Target, the mRNA interferase RelE/StbE from Actinomycetes: MPYAIEWTAPAVRELRKLDHQARRRVARAVTALALDPRPPGSRSLVGQPAGVMRLRVGDCRVVYQIEDDRVMVTVVRVAHRREVYRDL

Starting design, a helical minibinder of 86 residues: MSYKERLREVLEEIVEEGRKNPVIGLGVARFIRIVLEAPDFDTPEQKADSVLDVLAHVVKVARRAGIEDLAEIYASLIKRVRERLR

Predicted starting complex, target first:
């Protein structure tokens, strides 16, 4: 059974700020998590609660939480290292 | 109707169907909503391409995983979008 995908409000805002190509890549990767929440290239984040994962998608990183008992993935962060406001 | 209006119509149909069907409503409906509401430096054609690309990716992954029922659902969504936009 595919996992439900939820997005936190911060994650939605972060996705919306990405350029067109990055948004497409992240959207593809996240929808694929419904079928396989632990794909190649994902990893657990050290120092975080169980089920918190990070996935690299091009120049972006996606932080998400897996809840196997609820068959759910929640995207909590979408980050691009070249965010312009970071340099201000 | 214009291309932009036909696109909005078919995407809104898919989002509404996703409210009733978890398979359609998983992260795809949320992405489609983001596309519909995005600030407008994407043209309607770019928005359509983005949605079609994501739907096609689901088909590809589902077939690779051997989940043919899911692949057929998403293939039919692609066909609906393309036909609405003709």
């Amino acid at each position: 059974m595919p996992y439900a995908i939820e997005w936190t409000a911060p994650a939605v805002r972060e996705l919306r700020k990405l350029d067109h190509q990055a948004r497409r890549r992240v959207a593809r990767a996240v929808t694929a998590l419904a079928l396989d929440p632990r794909p190649p290239g994902s990893r657990s984040l050290v120092g975080q609660p169980a089920g918190v994962m990070r996935l690299r998608v091009g120049d972006c990183r996606v932080v998400y939480q897996i809840e196997d008992d609820r068959v759910m993935v929640t995207v909590v962060r979408v980050a691009h290292r070249r965010e312009v406001y970071r340099d201000l | 109707m214009s291309y932009k209006e036909r696109l909005r119509e078919v995407l809104e149909e898919i989002v509404e169907e996703g409210r009733k069907n978890p398979v359609i409503g998983l992260g795809v409906a949320r992405f489609i909503r983001i596309v519909l509401e995005a600030p407008d430096f994407d043209t309607p054609e770019q928005k359509a391409d983005s949605v079609l690309d994501v739907l096609a990716h689901v088909v590809k992954v589902a077939r690779r995983a051997g989940i043919e029922d899911l692949a057929e659902i998403y293939a039919s969504l692609i066909k609906r979008v393309r036909e609405r936009l003709r």

The site on the target combined a strand, from A4 to W7, with two helices. One helix carried V12, L15 and R16. The other ran from a largely basic stretch (H20, R23, R24, R28) around A27 to a more hydrophobic end (T31, A32, A34, L35), followed by D36 in a loop. The binder met this surface mainly with its second and third helices. All structures and outcomes described here were computed, and none was tested by experiment.

The starting sequence served as the first working design. The swap A62->K replaced an alanine of the binder's third helix that only grazed target L35. The predicted result was a loss of binding. The variant could not be placed on the target with confidence, so no contact explained the loss.

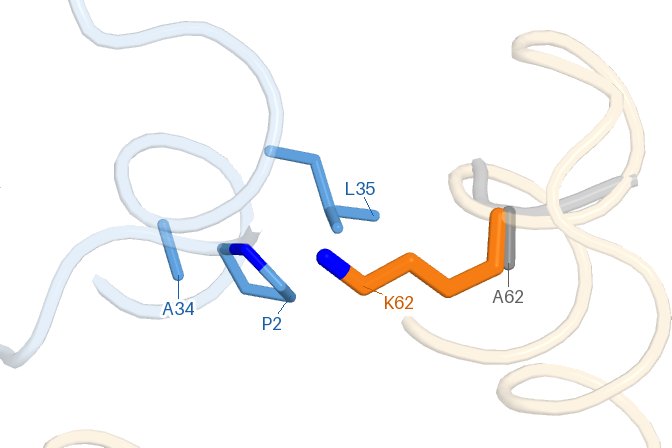
A62->K laid onto the earlier design's pose, with the old side chain gray, the new one orange and target P2, A34 and L35 blue. In every panel, a dashed line is a polar contact in that particular model; the text follows the consensus of the predictions, so the two can differ.

A62->Y put an aromatic ring at the same position beside target L35. Binding was expected to be weaker than the working design's. Again no reliable complex emerged. Lysine and tyrosine are both much larger than alanine, which suggested that room was limited.

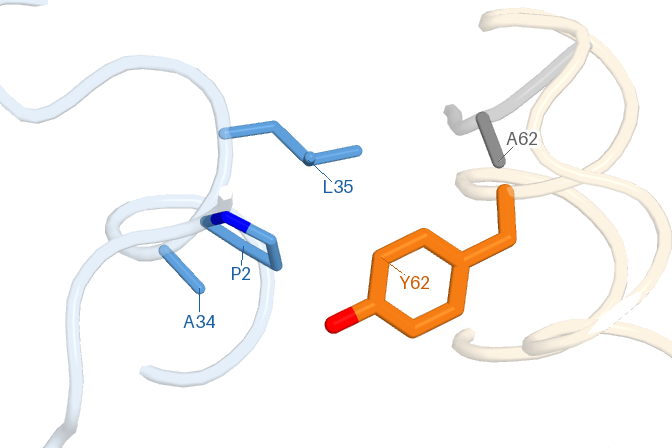
A62->Y, with target P2, A34 and L35.

G27->A added a methyl group in the second helix, where the glycine had brushed target I5. Modelled binding appeared about the same, and the glycine stayed. The alanine lightly touched target I5, T31 and A34, probably burying too little surface to matter.

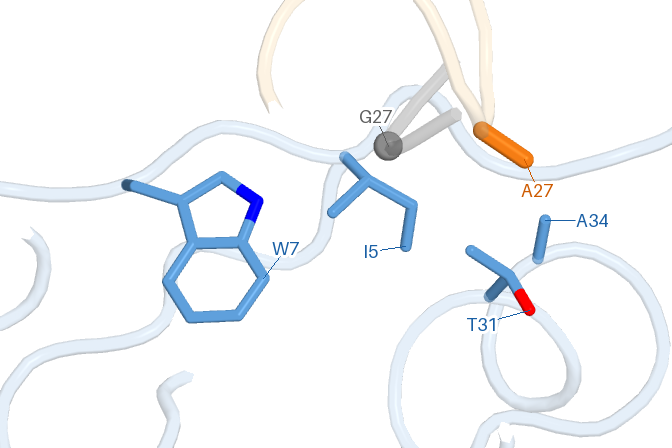
G27->A, with target I5, W7, T31 and A34.

I34->F and Q46->N came together. The isoleucine had packed against target V12 and L15, and the glutamine against target H20. Swapped into the working design, the pair impaired predicted binding. With no dependable pose, the effect of the bulkier ring could not be separated from that of the shorter amide.

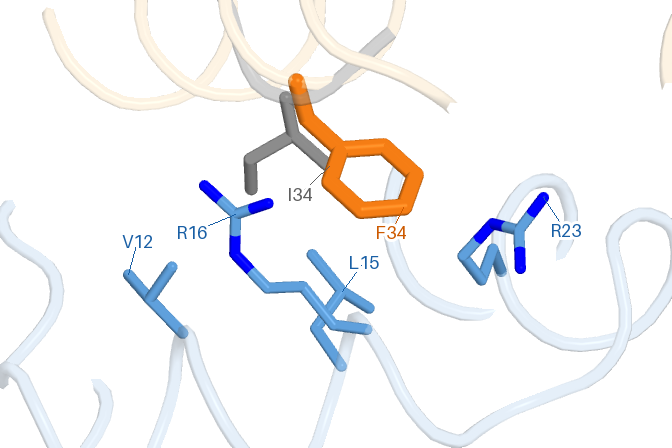
I34->F, with target V12, L15, R16 and R23.

D53->W and V61->W placed two tryptophans on the third helix. The aspartate had formed salt bridges with target R24 and R28, and the valine had rested on target L35. On taking both swaps, the binder was predicted to bind less well. Its position was uncertain, and either the missing charge or the added bulk could have been responsible.

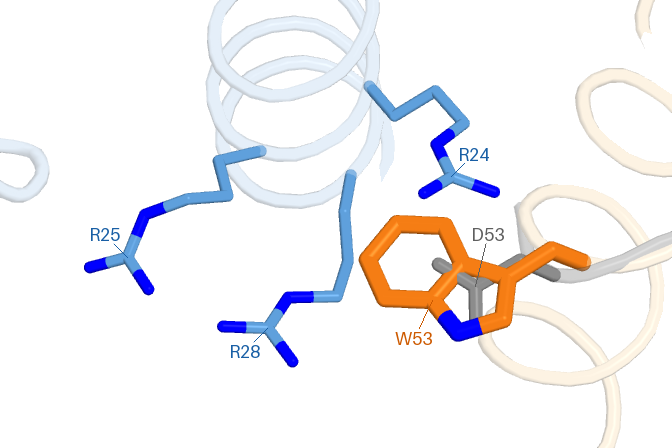
D53->W, with target R24, R25 and R28.

F31->I removed a ring that lay against target A27, while A62->L enlarged the alanine near target L35. For this variant, expected binding fell below the working design's. No trustworthy pose was found, and the loss could not be assigned to either swap.

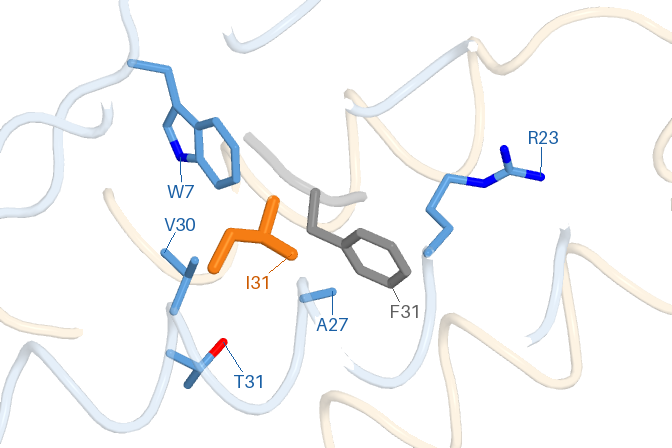
F31->I, with target W7, R23, A27, V30 and T31.

F31->I was then paired with G27->Y, changing both the ring over target A27 and the glycine near target I5. In their presence, computed binding appeared diminished, and the arrangement of the complex was unresolved. Isoleucine at binder position 31 was common to two weaker variants, but it had not been tried alone.

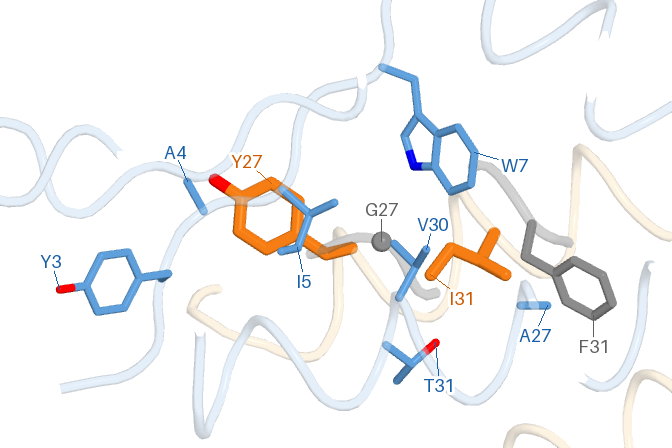
F31->I and G27->Y, with target Y3, A4, I5, W7, A27, V30 and T31.

V58->M and A65->K both lay in the third helix. The valine had scarcely reached target T31, and the alanine had made no lasting contact. The pair greatly boosted predicted binding and entered the working design. The methionine packed against target T31, A32 and L35, while the lysine lay along target L35 and D36 and formed a salt bridge with the latter. Elsewhere, binder F41 gained contact with target R16, and binder I34 lost it with target L15. The longer, flexible side chains probably covered a helix end that the short ones had left open, though this variant could not apportion the credit.

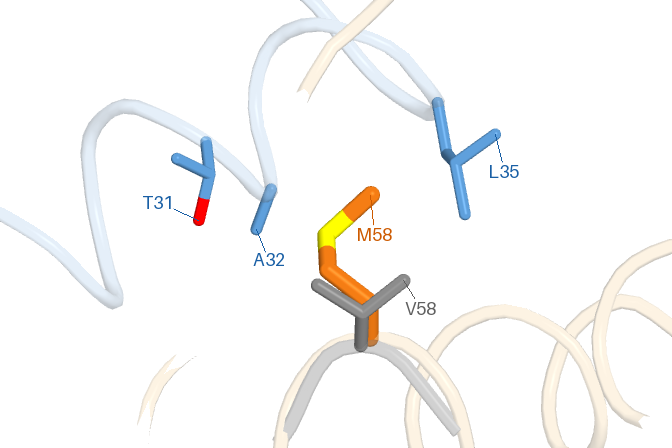
V58->M, with target T31, A32 and L35.

I34->V trimmed a residue that now packed against target W7 and V12 and made a backbone hydrogen bond to target R16. The computed result was weaker binding. Of these contacts, the valine kept only target V12, suggesting that isoleucine's extra carbon helped it span the hydrophobic patch.

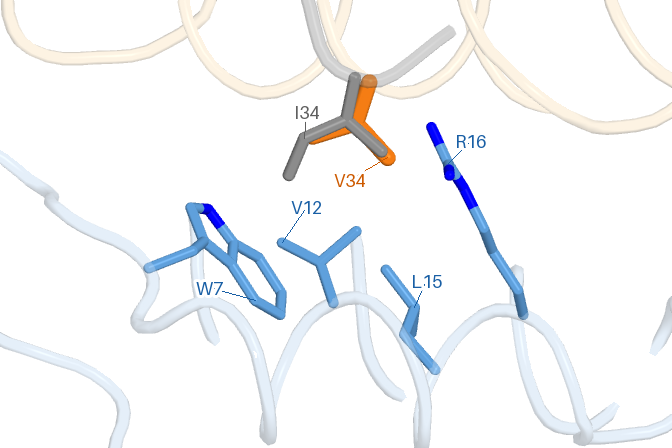
I34->V, with target W7, V12, L15 and R16.

A38->G altered a binder loop residue at the fringe of target R16. Binding was expected to be on par with the working design's, and the swap was not kept. The glycine made the same faint contact, so the methyl group had apparently contributed little.

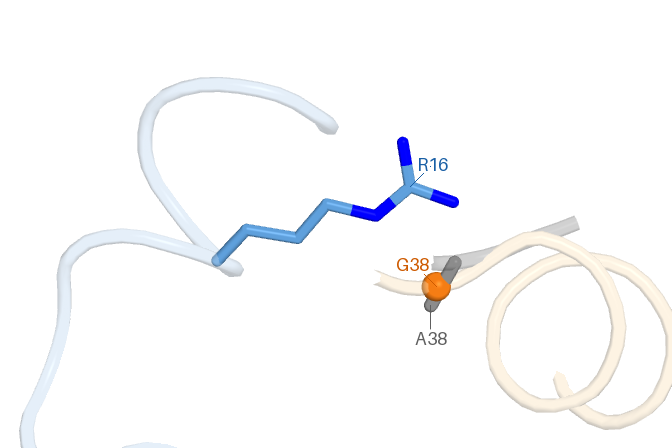
A38->G, with target R16.

M58->G removed the side chain covering target T31, A32 and L35. With glycine there, modelled binding appeared reduced. The position no longer held any steady contact, and binder K65 also came off target L35. This supported a role for the methionine itself, both in burying surface and perhaps in steadying the lysine.

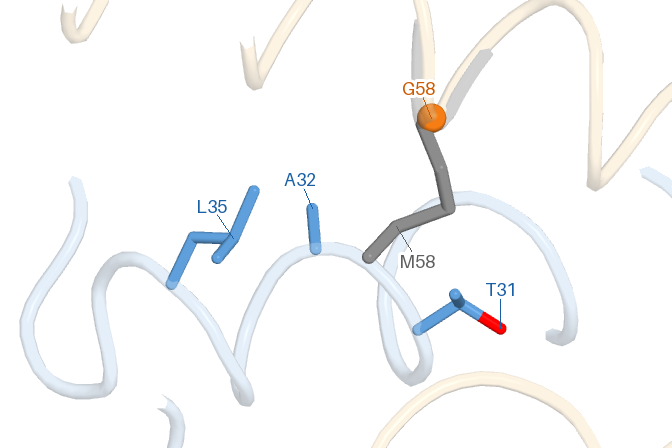
M58->G, with target T31, A32 and L35.

I34->E changed the isoleucine on target W7 and V12, and the accompanying D42->Y replaced a loop aspartate that formed a salt bridge with target R23. Together they severely impaired predicted binding and left no credible pose. A charge on a hydrophobic patch and a broken ion pair were both plausible causes.

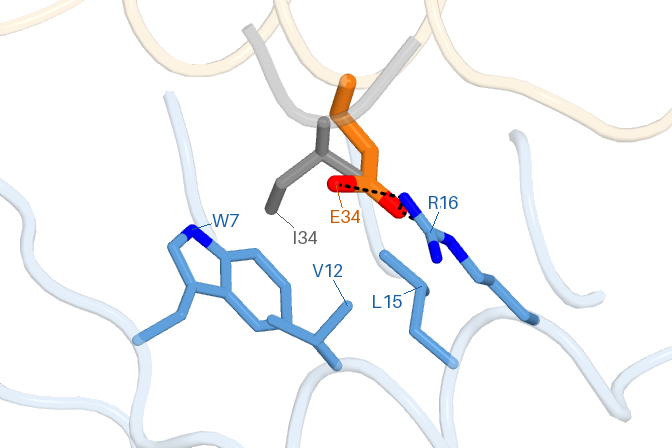
I34->E, with target W7, V12, L15 and R16.

F31->Y added a hydroxyl to the ring resting on target A27. The predicted result was an improvement in binding, and the swap was carried forward. The tyrosine packed against target T31 as well as A27, and binder F41 gained contact with target R23. The slightly longer side chain probably fitted the helix face more fully, as no hydrogen bond from the hydroxyl to the target was seen.

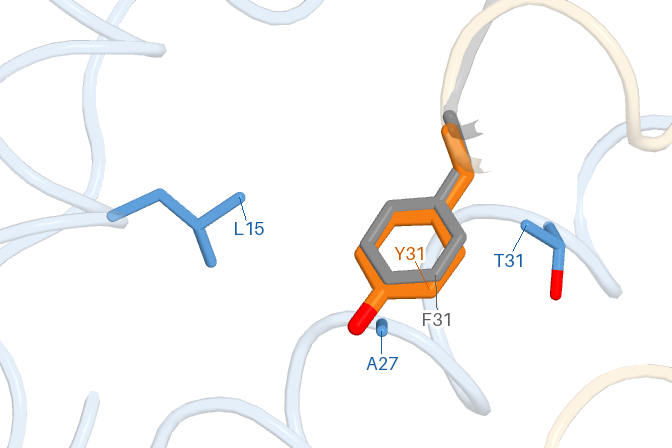
F31->Y, with target L15, A27 and T31.

H57->D put an acid in place of a third-helix histidine that leaned on target R28. Expected binding was far weaker than the working design's. The new aspartate did form a salt bridge with target R28, but binder D53 lost its own bridge to that arginine. The two acids, one helical turn apart, may have repelled each other and competed for one partner.

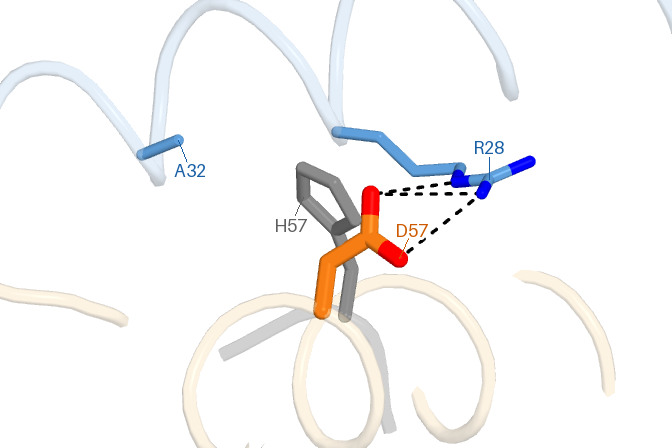
H57->D, with target R28 and A32.

D42->R and D53->M replaced the acid paired with target R23 and the one paired with target R24 and R28. In their presence, computed binding appeared sharply diminished, with no well-defined complex. The likely reason was lost charge complementarity with the arginine-rich helix, though the share of each swap was unknown.

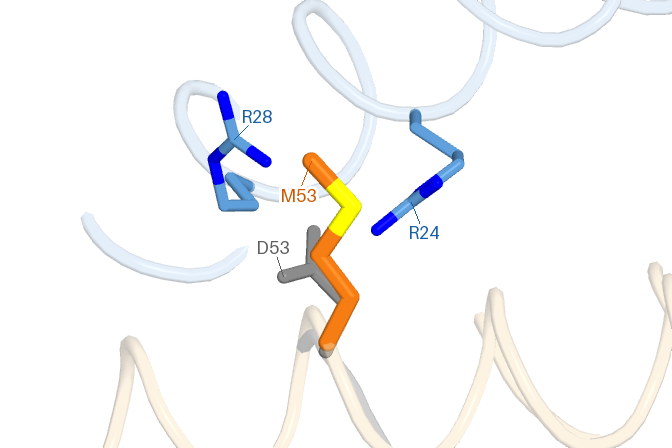
D53->M laid onto the earlier design's pose, with target R24 and R28.

D53->K, on its own, reversed the charge facing target R24 and R28. The swap greatly weakened predicted binding. No pose could be trusted, but exchanging salt bridges for repulsion between like charges offered a ready explanation.

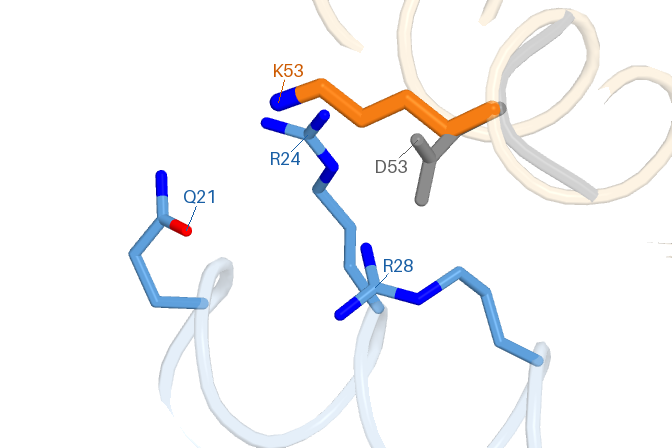
D53->K laid onto the earlier design's pose, with target Q21, R24 and R28.

A62->F returned to the alanine at the edge of target L35. The modelled result was a large loss of binding. The ring packed against target L35, but binder L70 lost its contact with that residue, and binder L26 shifted from target A4 to P2. The ring seemed to have made its contact by displacing others, in keeping with the crowding inferred for other large residues here.

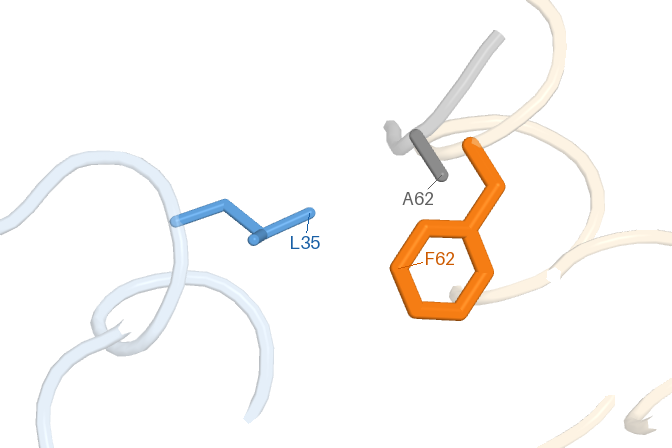
A62->F, with target L35.

P22->M and R30->Y both altered the second helix. The proline had rested on target M1, and the arginine, in this working design, only skimmed target I5, E6, W7 and V12. The variant was expected to bind more weakly than the working design. The tyrosine packed against target E6 and W7 and hydrogen-bonded to the latter's backbone, while the methionine found no stable partner. Losing the proline's contact and rigidity, or the positive charge near target E6, may have outweighed those additions.

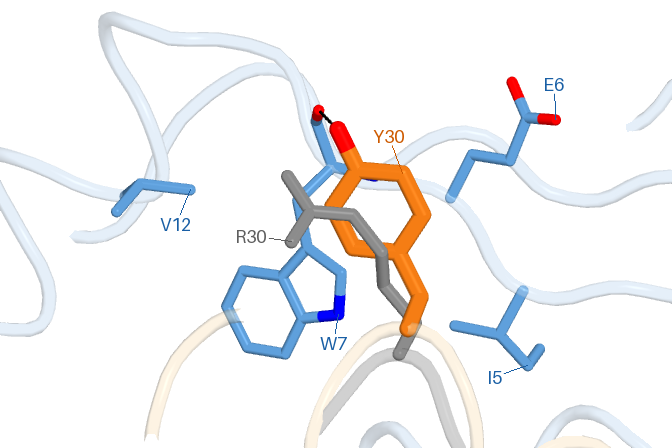
R30->Y, with target I5, E6, W7 and V12.

L26->G removed a second-helix side chain that packed against target A4, at a residue whose backbone hydrogen-bonded to the backbone of target I5. With glycine present, predicted binding appeared enhanced, and the swap was kept. The backbone bond survived, binder I34 regained its backbone hydrogen bond to target R16, and binder L70 left target L35. Glycine may have let the helix settle more easily against the strand, although the contacts did not fully explain the gain.

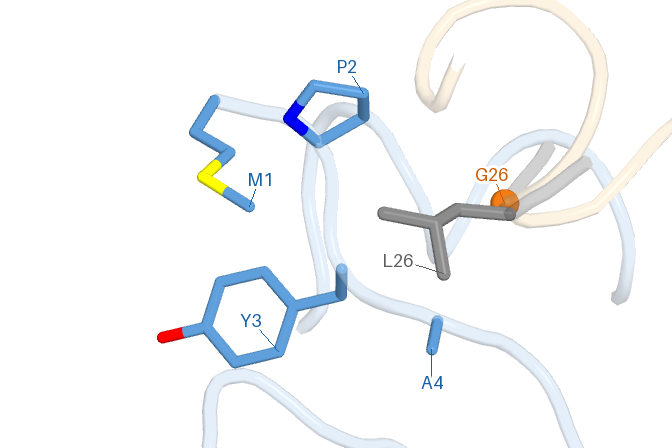
L26->G, with target M1, P2, Y3 and A4.

This variant was the best overall. It carried L26->G, F31->Y, V58->M and A65->K, had a confidently modelled interface, and was predicted to bind far better than the starting design.

Final design: MSYKERLREVLEEIVEEGRKNPVIGGGVARYIRIVLEAPDFDTPEQKADSVLDVLAHMVKVARRKGIEDLAEIYASLIKRVRERLR

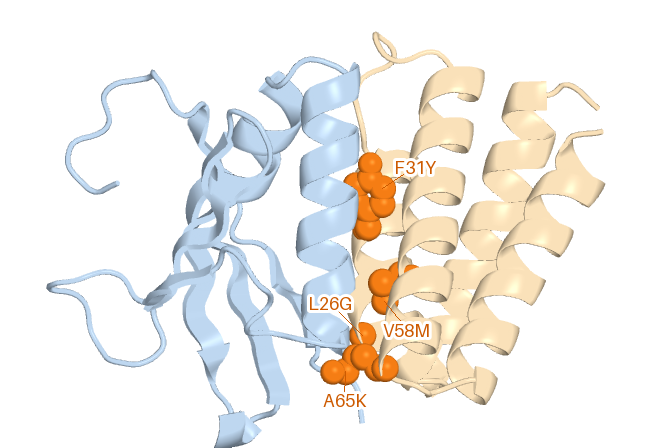
The whole final complex, with the target pale blue, the binder pale orange and the side chains that differ from the start as orange spheres.

The predictions favored a binder that matched each part of the site in kind. At the hydrophobic end of the target helix, they favored long, flexible side chains: binder M58 across target T31, A32 and L35, with binder V61 and K65 also on that leucine. The lysine was never tested alone, and its salt bridge to target D36 was absent from the final model. Mid-helix, binder Y31 and V54 covered target A27, with tyrosine preferred to phenylalanine. The basic stretch called for well-placed acids, binder D42 for target R23 and binder D53 for target R24 and R28, with binder H57 packed alongside. The patch of target W7, V12 and L15 suited isoleucine at binder position 34. Along the strand, the favored arrangement was glycine at binder position 26, bonded through its backbone to target I5, with binder R30 beside target E6 and W7.

On the binder, the predictions disfavored large residues at 62, a shortened side chain at 34 or 58, a positive charge at 53 and an additional acid at 57. Variants that removed the acid at 42 or 53, put an acid or a ring at 34, placed isoleucine at 31, or replaced P22 and R30 also fared worse, though that evidence came from paired swaps.